# Reshaping a minibinder against a GYD family protein

The target is a GYD family protein from Pseudomonadota, possibly a single domain of it: MSDSQKGNGGMLKFVSLMKLTQKGLDELTDSARRRKVSEDRVAAVGGRSIAFYAVLGQYDFVQVFEMPSVASMMQYVMTARRDGHVEPLLLPAFDTGDWQQILDTFTGEVK

The starting design is a 78-residue minibinder with three helices: SSFFGKLTPEQHVDMLVTLAEVLNNGNEEELEELLAKVLEIVRQAKSPDEAEHKIYQLIIIFNLRVKQRRARESGESQ

Folding the sequences together gives this model.
Amino acid sequence: MSDSQKGNGGMLKFVSLMKLTQKGLDELTDSARRRKVSEDRVAAVGGRSIAFYAVLGQYDFVQVFEMPSVASMMQYVMTARRDGHVEPLLLPAFDTGDWQQILDTFTGEVK
Amino acid sequence: SSFFGKLTPEQHVDMLVTLAEVLNNGNEEELEELLAKVLEIVRQAKSPDEAEHKIYQLIIIFNLRVKQRRARESGESQ
């Protein structure tokens, strides 16, 4: 399945909602550097960053990315927490086509 | 064709939700143990299908362990 599509077929897709920790607040850096650190963390494990925003509200940053494996996701989370500047909250994400397939099954079966 | 690619959409959602719960709620020790087990599965598996199937089952087991620990730490009576 994954190899039948061009590019990133089979990648796990996530939205990360990030809050600055106390360490992140104490060690504020410019926004471009904050973005680069976050994108580099995704790239270091073979992932691909799609978008990154600073946001207002309950969270400080939002990143959208894809990861090649469960192991890559785990390494990402552990690295982010060990770095200690942000605490990520991970949300599985679907593009519109994948989400439509899920909606099409909602009338179906109990698991 | 991989095991994850063979999941129904409903099973795929369940797998991703379970994975996210483990990642969000697991402590460092739990995630280190899980990662070690995932990497060993990948190393020993004869195919991507075998690895993914075992990882899927492992994620479910670890999520139950994480939930049980968190419930105990919250001080809930049974």

Binder helix 1 lies across the target's strand residues Leu89, Leu90 and Pro92 and reaches toward Ile102. Helix 2 rests against the target helix bearing Ala71, Met74 and Met78, forming salt bridges to Arg82, while helix 3 meets target Val70. Every structure and every shift in binding here comes from prediction, not measurement. Each design makes changes to the incumbent, the best binder so far.

1. The first design combines N24E and I55Y. Asn24 hydrogen-bonds to target Arg81 and the Leu90 backbone, while Ile55 touches target Val70. Here's the takeaway: predicted binding deteriorates sharply. Tyr55 still reaches Val70, but Glu24 only leans on target Leu89, with both hydrogen bonds gone. Glutamate lacks asparagine's side-chain donor, which may explain part of the loss.

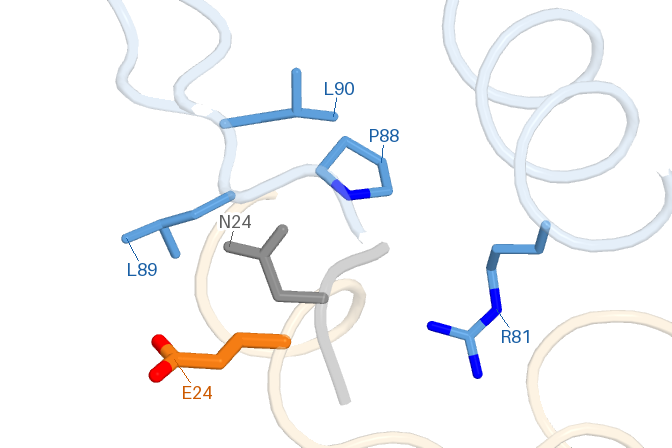
N24E is shown with the old side chain gray, the new one orange, and target Arg81, Leu89 and Leu90 blue. In every panel, a dashed line is a polar contact in that particular model; only those that persist from model to model count as bonds in the text.

2. Next come T18M, L35M, V38I and D49E. Leu35 sits among target Ala71, Met74, Gln75 and Met78, Val38 touches Ala71, and the others lack steady contacts. Introduced together, these changes are neutral for predicted binding. Met35 keeps leucine's partners and Ile38 grazes the target, suggesting that this patch accepts similar hydrophobic side chains.

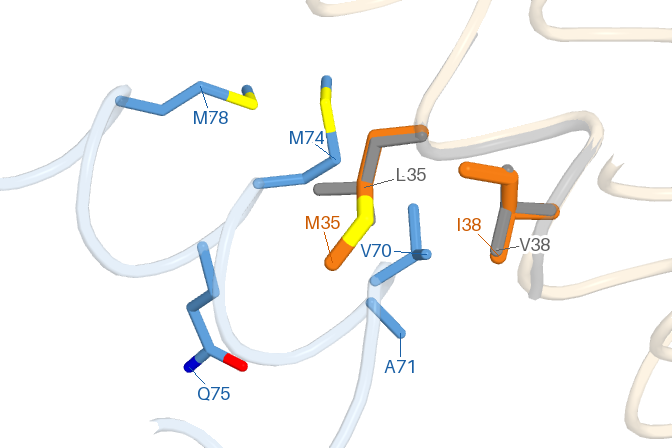
L35M and V38I appear with target Ala71, Met74, Gln75 and Met78.

3. V13A and L34F alter residues touching target Ile102 and Met74, respectively. When introduced into the binder, they have little effect on predicted binding. Both contacts survive, and Ala13 also meets target Phe94, so these positions seem to allow some variation in size.

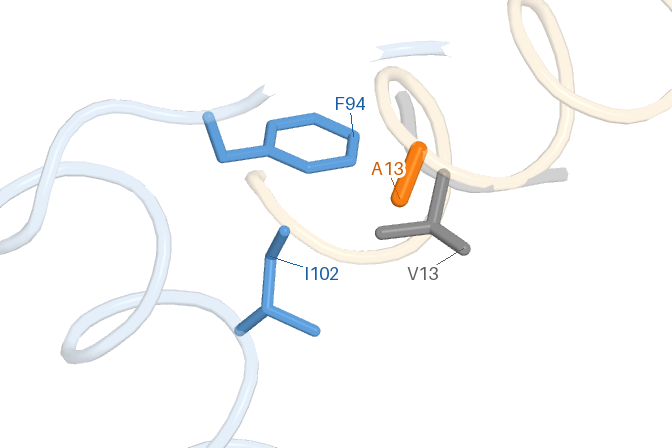
V13A appears with target Phe94 and Ile102.

4. V13A returns with L16A, trimming Val13 beside target Ile102 and Leu16 beside target Pro92 and Phe94. The takeaway: predicted binding improves, and this design becomes the incumbent. Ala16 only brushes the surface, but binder Met15, Val17 and Leu19 gain contacts with target Val70, Pro92 and Met73, respectively. Smaller side chains may let helix 1 settle more snugly, although neither change is tested alone.

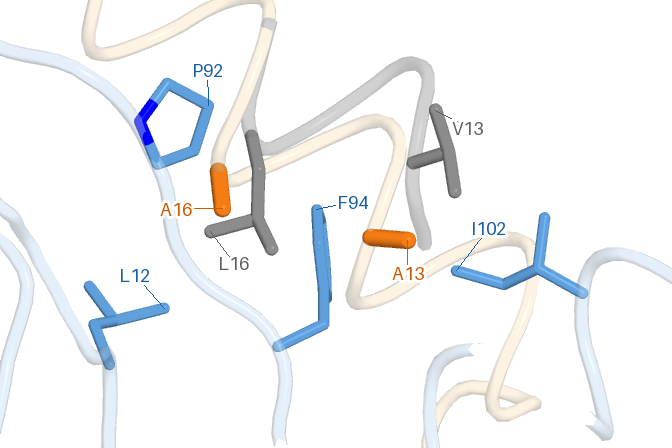
L16A and V13A are shown with target Leu12, Pro92, Phe94 and Ile102.

5. A20W enlarges a residue facing target Pro92, while L23A shrinks one nestled among target Met73, Met74, Val77 and Leu90. The pair is a major setback for predicted binding. No reliable bound arrangement emerges, so new contacts are unknown. Tryptophan may crowd the strand, and alanine may leave a hydrophobic hollow unfilled.

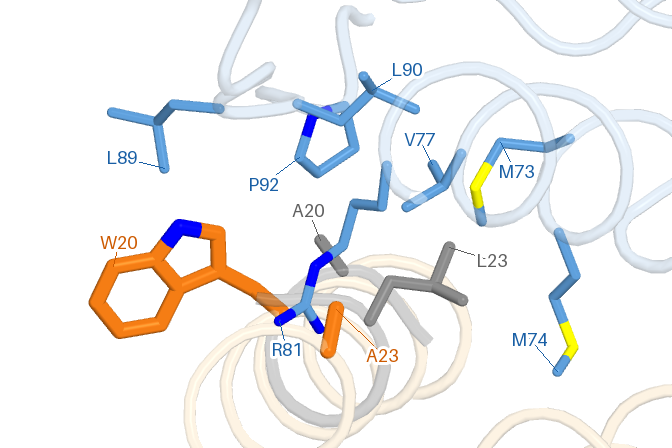
L23A and A20W appear with target Met73, Met74, Val77, Leu90 and Pro92.

6. This design carries K6Y, H12V, A13I and V38W. Binder Lys6 has no steady partner and His12 grazes target Met11 and its neighbors. Ala13 touches target Phe94 and Ile102, and Val38 target Val70 and Ala71. Together the changes severely impair predicted binding. Trp38 spreads onto target Ser69 and Met74, Ile13 reaches target Phe106, and the binder shifts, losing the contacts recently gained by Met15, Val17 and Leu19. Added bulk plausibly levers it out of place.

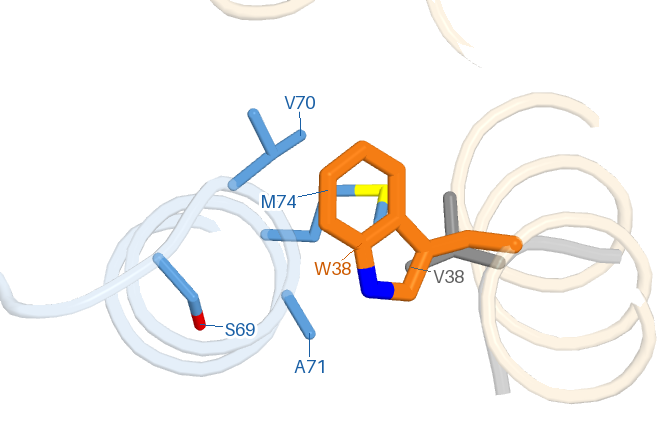
V38W is shown with target Ser69, Val70, Ala71 and Met74.

7. L19K and L35S replace one leucine on target Val70 and Met73 and another on the target patch from Ala71 to Met78. Here predicted binding deteriorates greatly. The binder cannot be placed with confidence, probably because charged or small polar side chains suit this oily surface poorly.

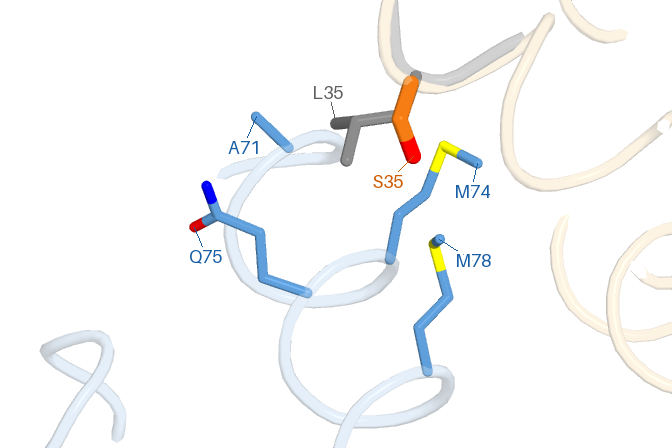
L35S, overlaid on the incumbent's pose, appears with target Ala71, Met74, Gln75 and Met78.

8. V38M and I55E alter residues that both touch target Val70, with Val38 also on Ala71. They are a large setback for modelled binding. Met38 keeps only Val70, Glu55 hardly reaches it, and helix 1 loses contacts. A carboxylate is likely a poor neighbor for valine, though the longer methionine may contribute.

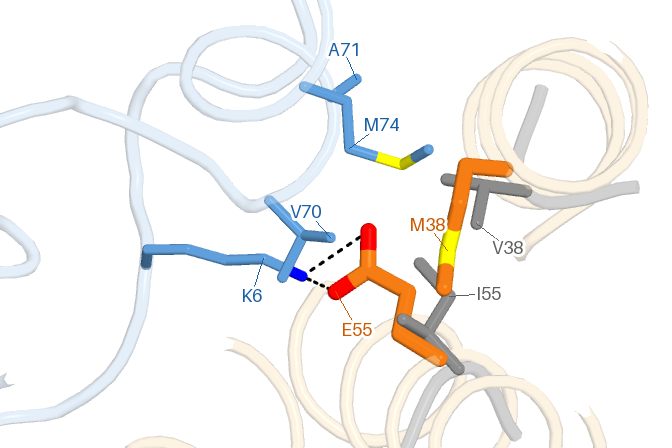
V38M and I55E appear with target Val70, Ala71 and Met74.

9. E32D and L34V shorten residues lying against target Met78 and Met74, respectively. They strongly impair predicted binding. Both keep their partners, and Asp32 forms a salt bridge with target Arg82, but binder Leu31 and Leu35 lose target Met74 and Ala71, respectively. The added ion pair apparently cannot offset looser packing along helix 2.

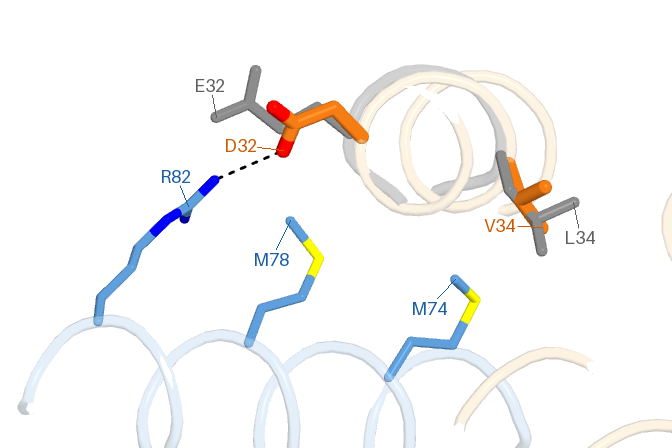
E32D and L34V are shown with target Met74, Met78 and Arg82.

10. M15S and A16Q replace Met15, on target Val70, and Ala16, which skims target Leu12, Phe14 and Pro92. The takeaway: predicted binding holds steady. Ser15 loses its contact, while Gln16 meets target Leu12 and Phe94 and hydrogen-bonds to the target Lys13 backbone. Gain and loss may cancel, so position 16 need not always be tiny.

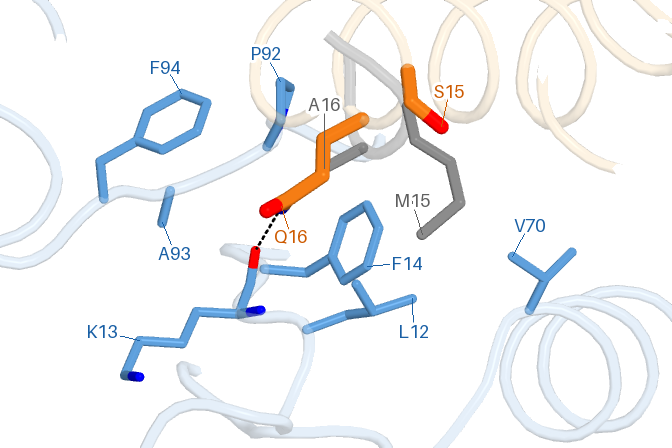
A16Q and M15S appear with target Leu12, Lys13, Val70 and Phe94.

11. V17Y alters a contact with target Pro92, and L19K one with target Val70 and Met73. The combination is a severe setback for predicted binding, leaving no trustworthy model of the complex. Both designs containing Lys19 fare badly, which suggests a cost for burying its charge, though neither isolates it.

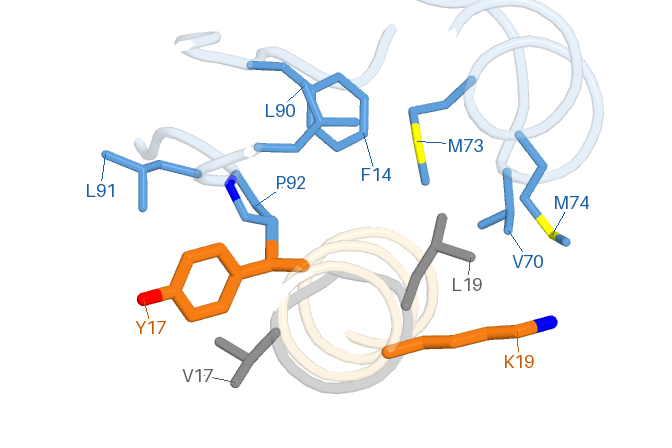
L19K and V17Y are shown with target Val70, Met73 and Pro92.

12. P9Y, M15L, L23V and E52I come together. Pro9 touches target Gln101, Met15 target Val70, and Leu23 the hollow beside target Val77, while Glu52 lacks a steady partner. These changes greatly impair predicted binding, and the binder's placement becomes uncertain. Valine may be too short for the hollow, but the other changes could also matter.

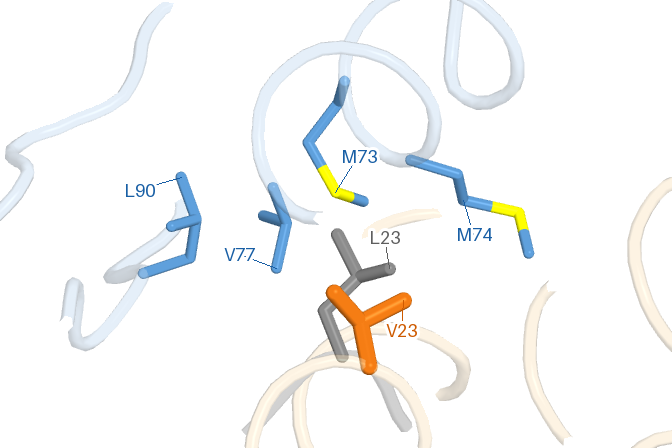
L23V appears with target Met73, Met74, Val77 and Leu90.

13. This design combines E10R, A20L, V38A and I59E. Glu10 grazes target Thr105, Ala20 faces target Pro92, and Val38 and Ile59 both touch target Val70. Predicted binding deteriorates steeply, with no dependable structure to inspect. Crowding at position 20 and lost hydrophobic cover around Val70 are both plausible causes.

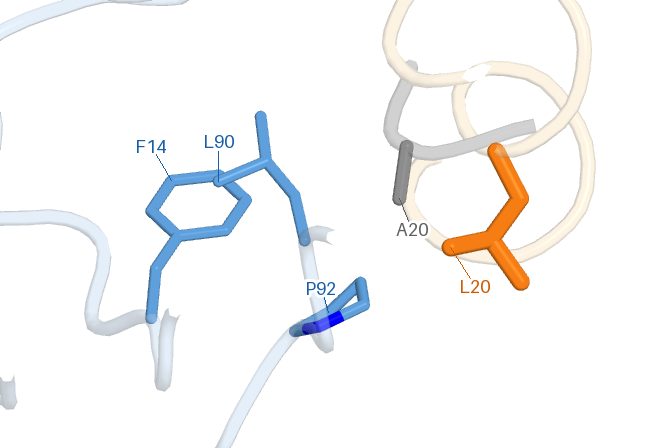
A20L is shown with target Phe14, Leu90 and Pro92.

14. K6Q alters a loop residue without steady contacts, and L23E the leucine between target Met73, Met74, Val77 and Leu90. They are a major setback for computed binding, and no convincing complex forms in the model. Burying a carboxylate is the likelier problem, consistent with the poor showing of designs carrying alanine or valine there.

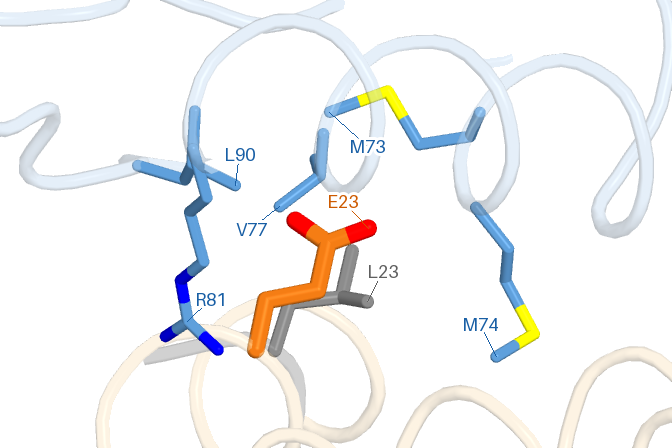
L23E, overlaid on the incumbent's pose, appears with target Met73, Met74, Val77 and Leu90.

15. T18K and E52D change residues that have no steady target partner. When introduced, they improve predicted binding, and both join the incumbent. Neither new residue makes a lasting contact, and binder Val17 loses target Pro92, so the contacts do not explain the gain.

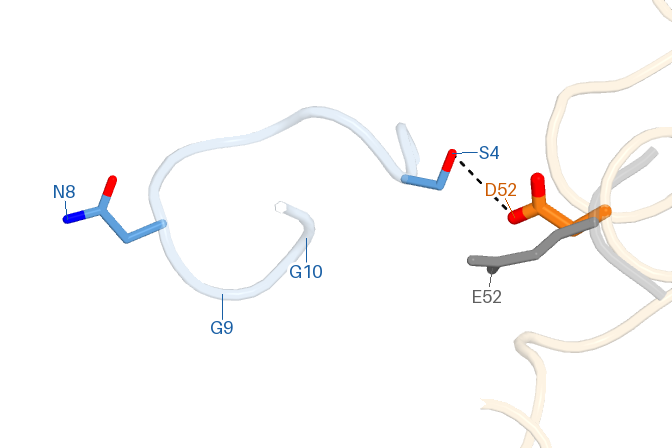
E52D appears with target Ser4, Asn8, Gly9 and Gly10.

16. P48E and N63E add negative charge at helix 3 positions lacking steady contacts. Here's the takeaway: predicted binding stays about level. Neither glutamate engages the target, which probably accounts for the tolerance.

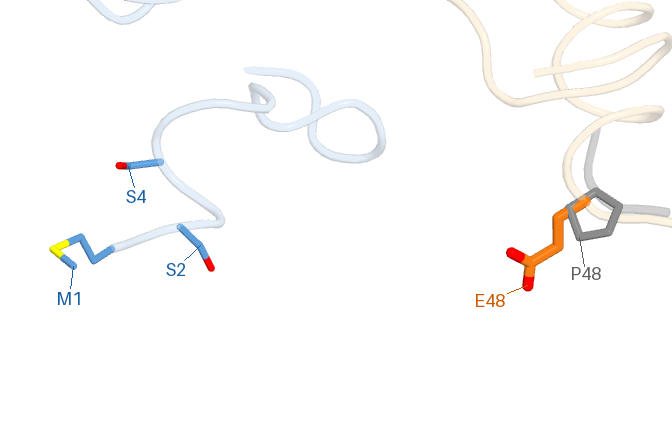
P48E is shown with target Met1, Ser2 and Ser4.

17. L39A trims a leucine that brushes target Ala71, and D52I replaces an aspartate with no steady partner. The pair is a setback for predicted binding. Neither new residue holds onto the target, so contacts explain little. An effect on the binder's own fold is possible.

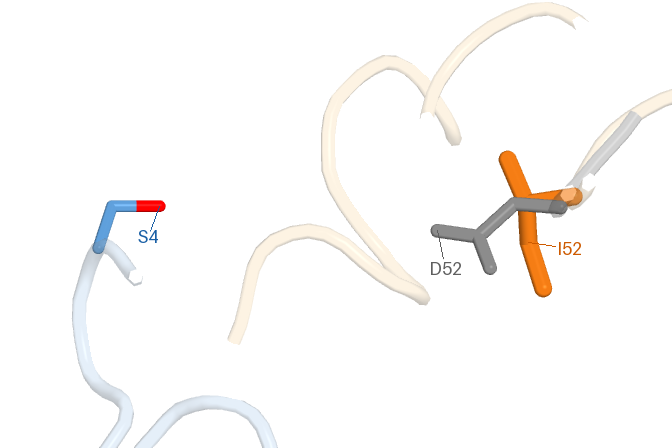
D52I appears with target Ser4.

18. F4Y, K6P, P48E and Q68E alter loop and helix 3 residues without lasting target contacts. They have essentially no effect on predicted binding. Only Glu48 even grazes the target, at the target's Lys6, suggesting that these sites are peripheral.

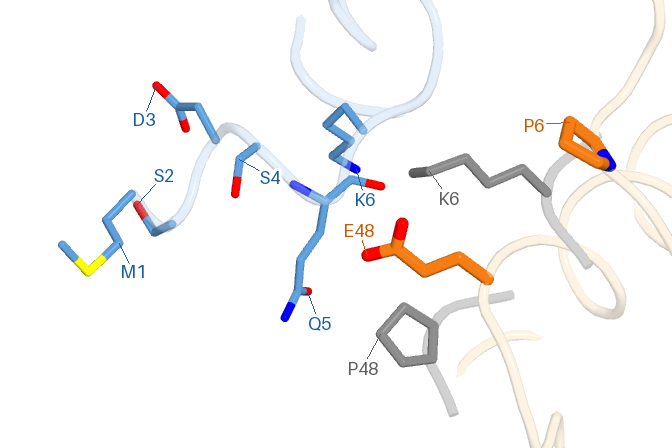
P48E and K6P are shown with target residues Met1 through Lys6.

19. E10L, V42E, L64P and S77L arrive together. Of the old residues, only Glu10 reaches the target, lightly at Thr105. The takeaway: predicted binding improves, making this the incumbent. Leu10 now rests against Thr105, Glu42 skims target Ser69 and Ala71, and Pro64 and Leu77 make no steady contact. Leucine against threonine's methyl group may help, but no change is isolated, and proline ordinarily strains a helix.

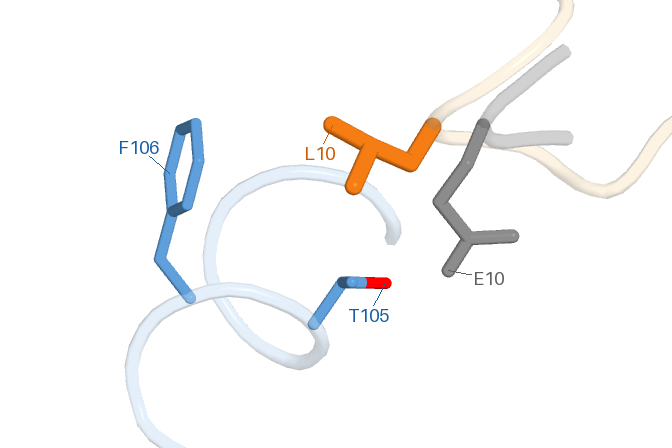
E10L appears with target Thr105 and Phe106.

The best design overall is design 19, which carries E10L, V13A, L16A, T18K, V42E, E52D, L64P and S77L. Its interface is modelled with confidence, and it is predicted to bind far better than the start.

Its sequence is: SSFFGKLTPLQHADMAVKLAEVLNNGNEEELEELLAKVLEIERQAKSPDEADHKIYQLIIIFNPRVKQRRARESGELQ

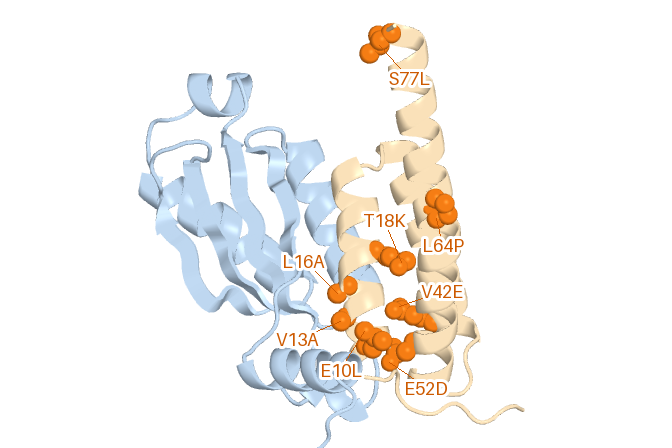
The final complex shows the target in pale blue and the binder in pale orange, with side chains that differ from the start as orange spheres.

The predictions favor closely fitted hydrophobic cover for the target helix from Val70 to Met78. Binder Leu23 fills the hollow between that helix and target Leu90, supported by Leu19, Leu31, Leu34 and Leu35, while binder Met15, Val38, Ile55 and Ile59 surround target Val70. Polar residues secure the edges: binder Asn24 hydrogen-bonds to the target Leu90 backbone, and Glu28 and Glu32 pair with target Arg82. Along helix 1, the favored design has alanines at 13, 16 and 20 and a leucine at 10. Phe34, Met35, Ile38 and Gln16 appear tolerated in the binder.

Because changes come in groups, the cautions are inferences. The predictions argue against charge at binder positions 19, 23, 55 and 59, shorter side chains at 23, 34 and 35, much added bulk at 20 or 38, and giving up the hydrogen-bond donor at 24.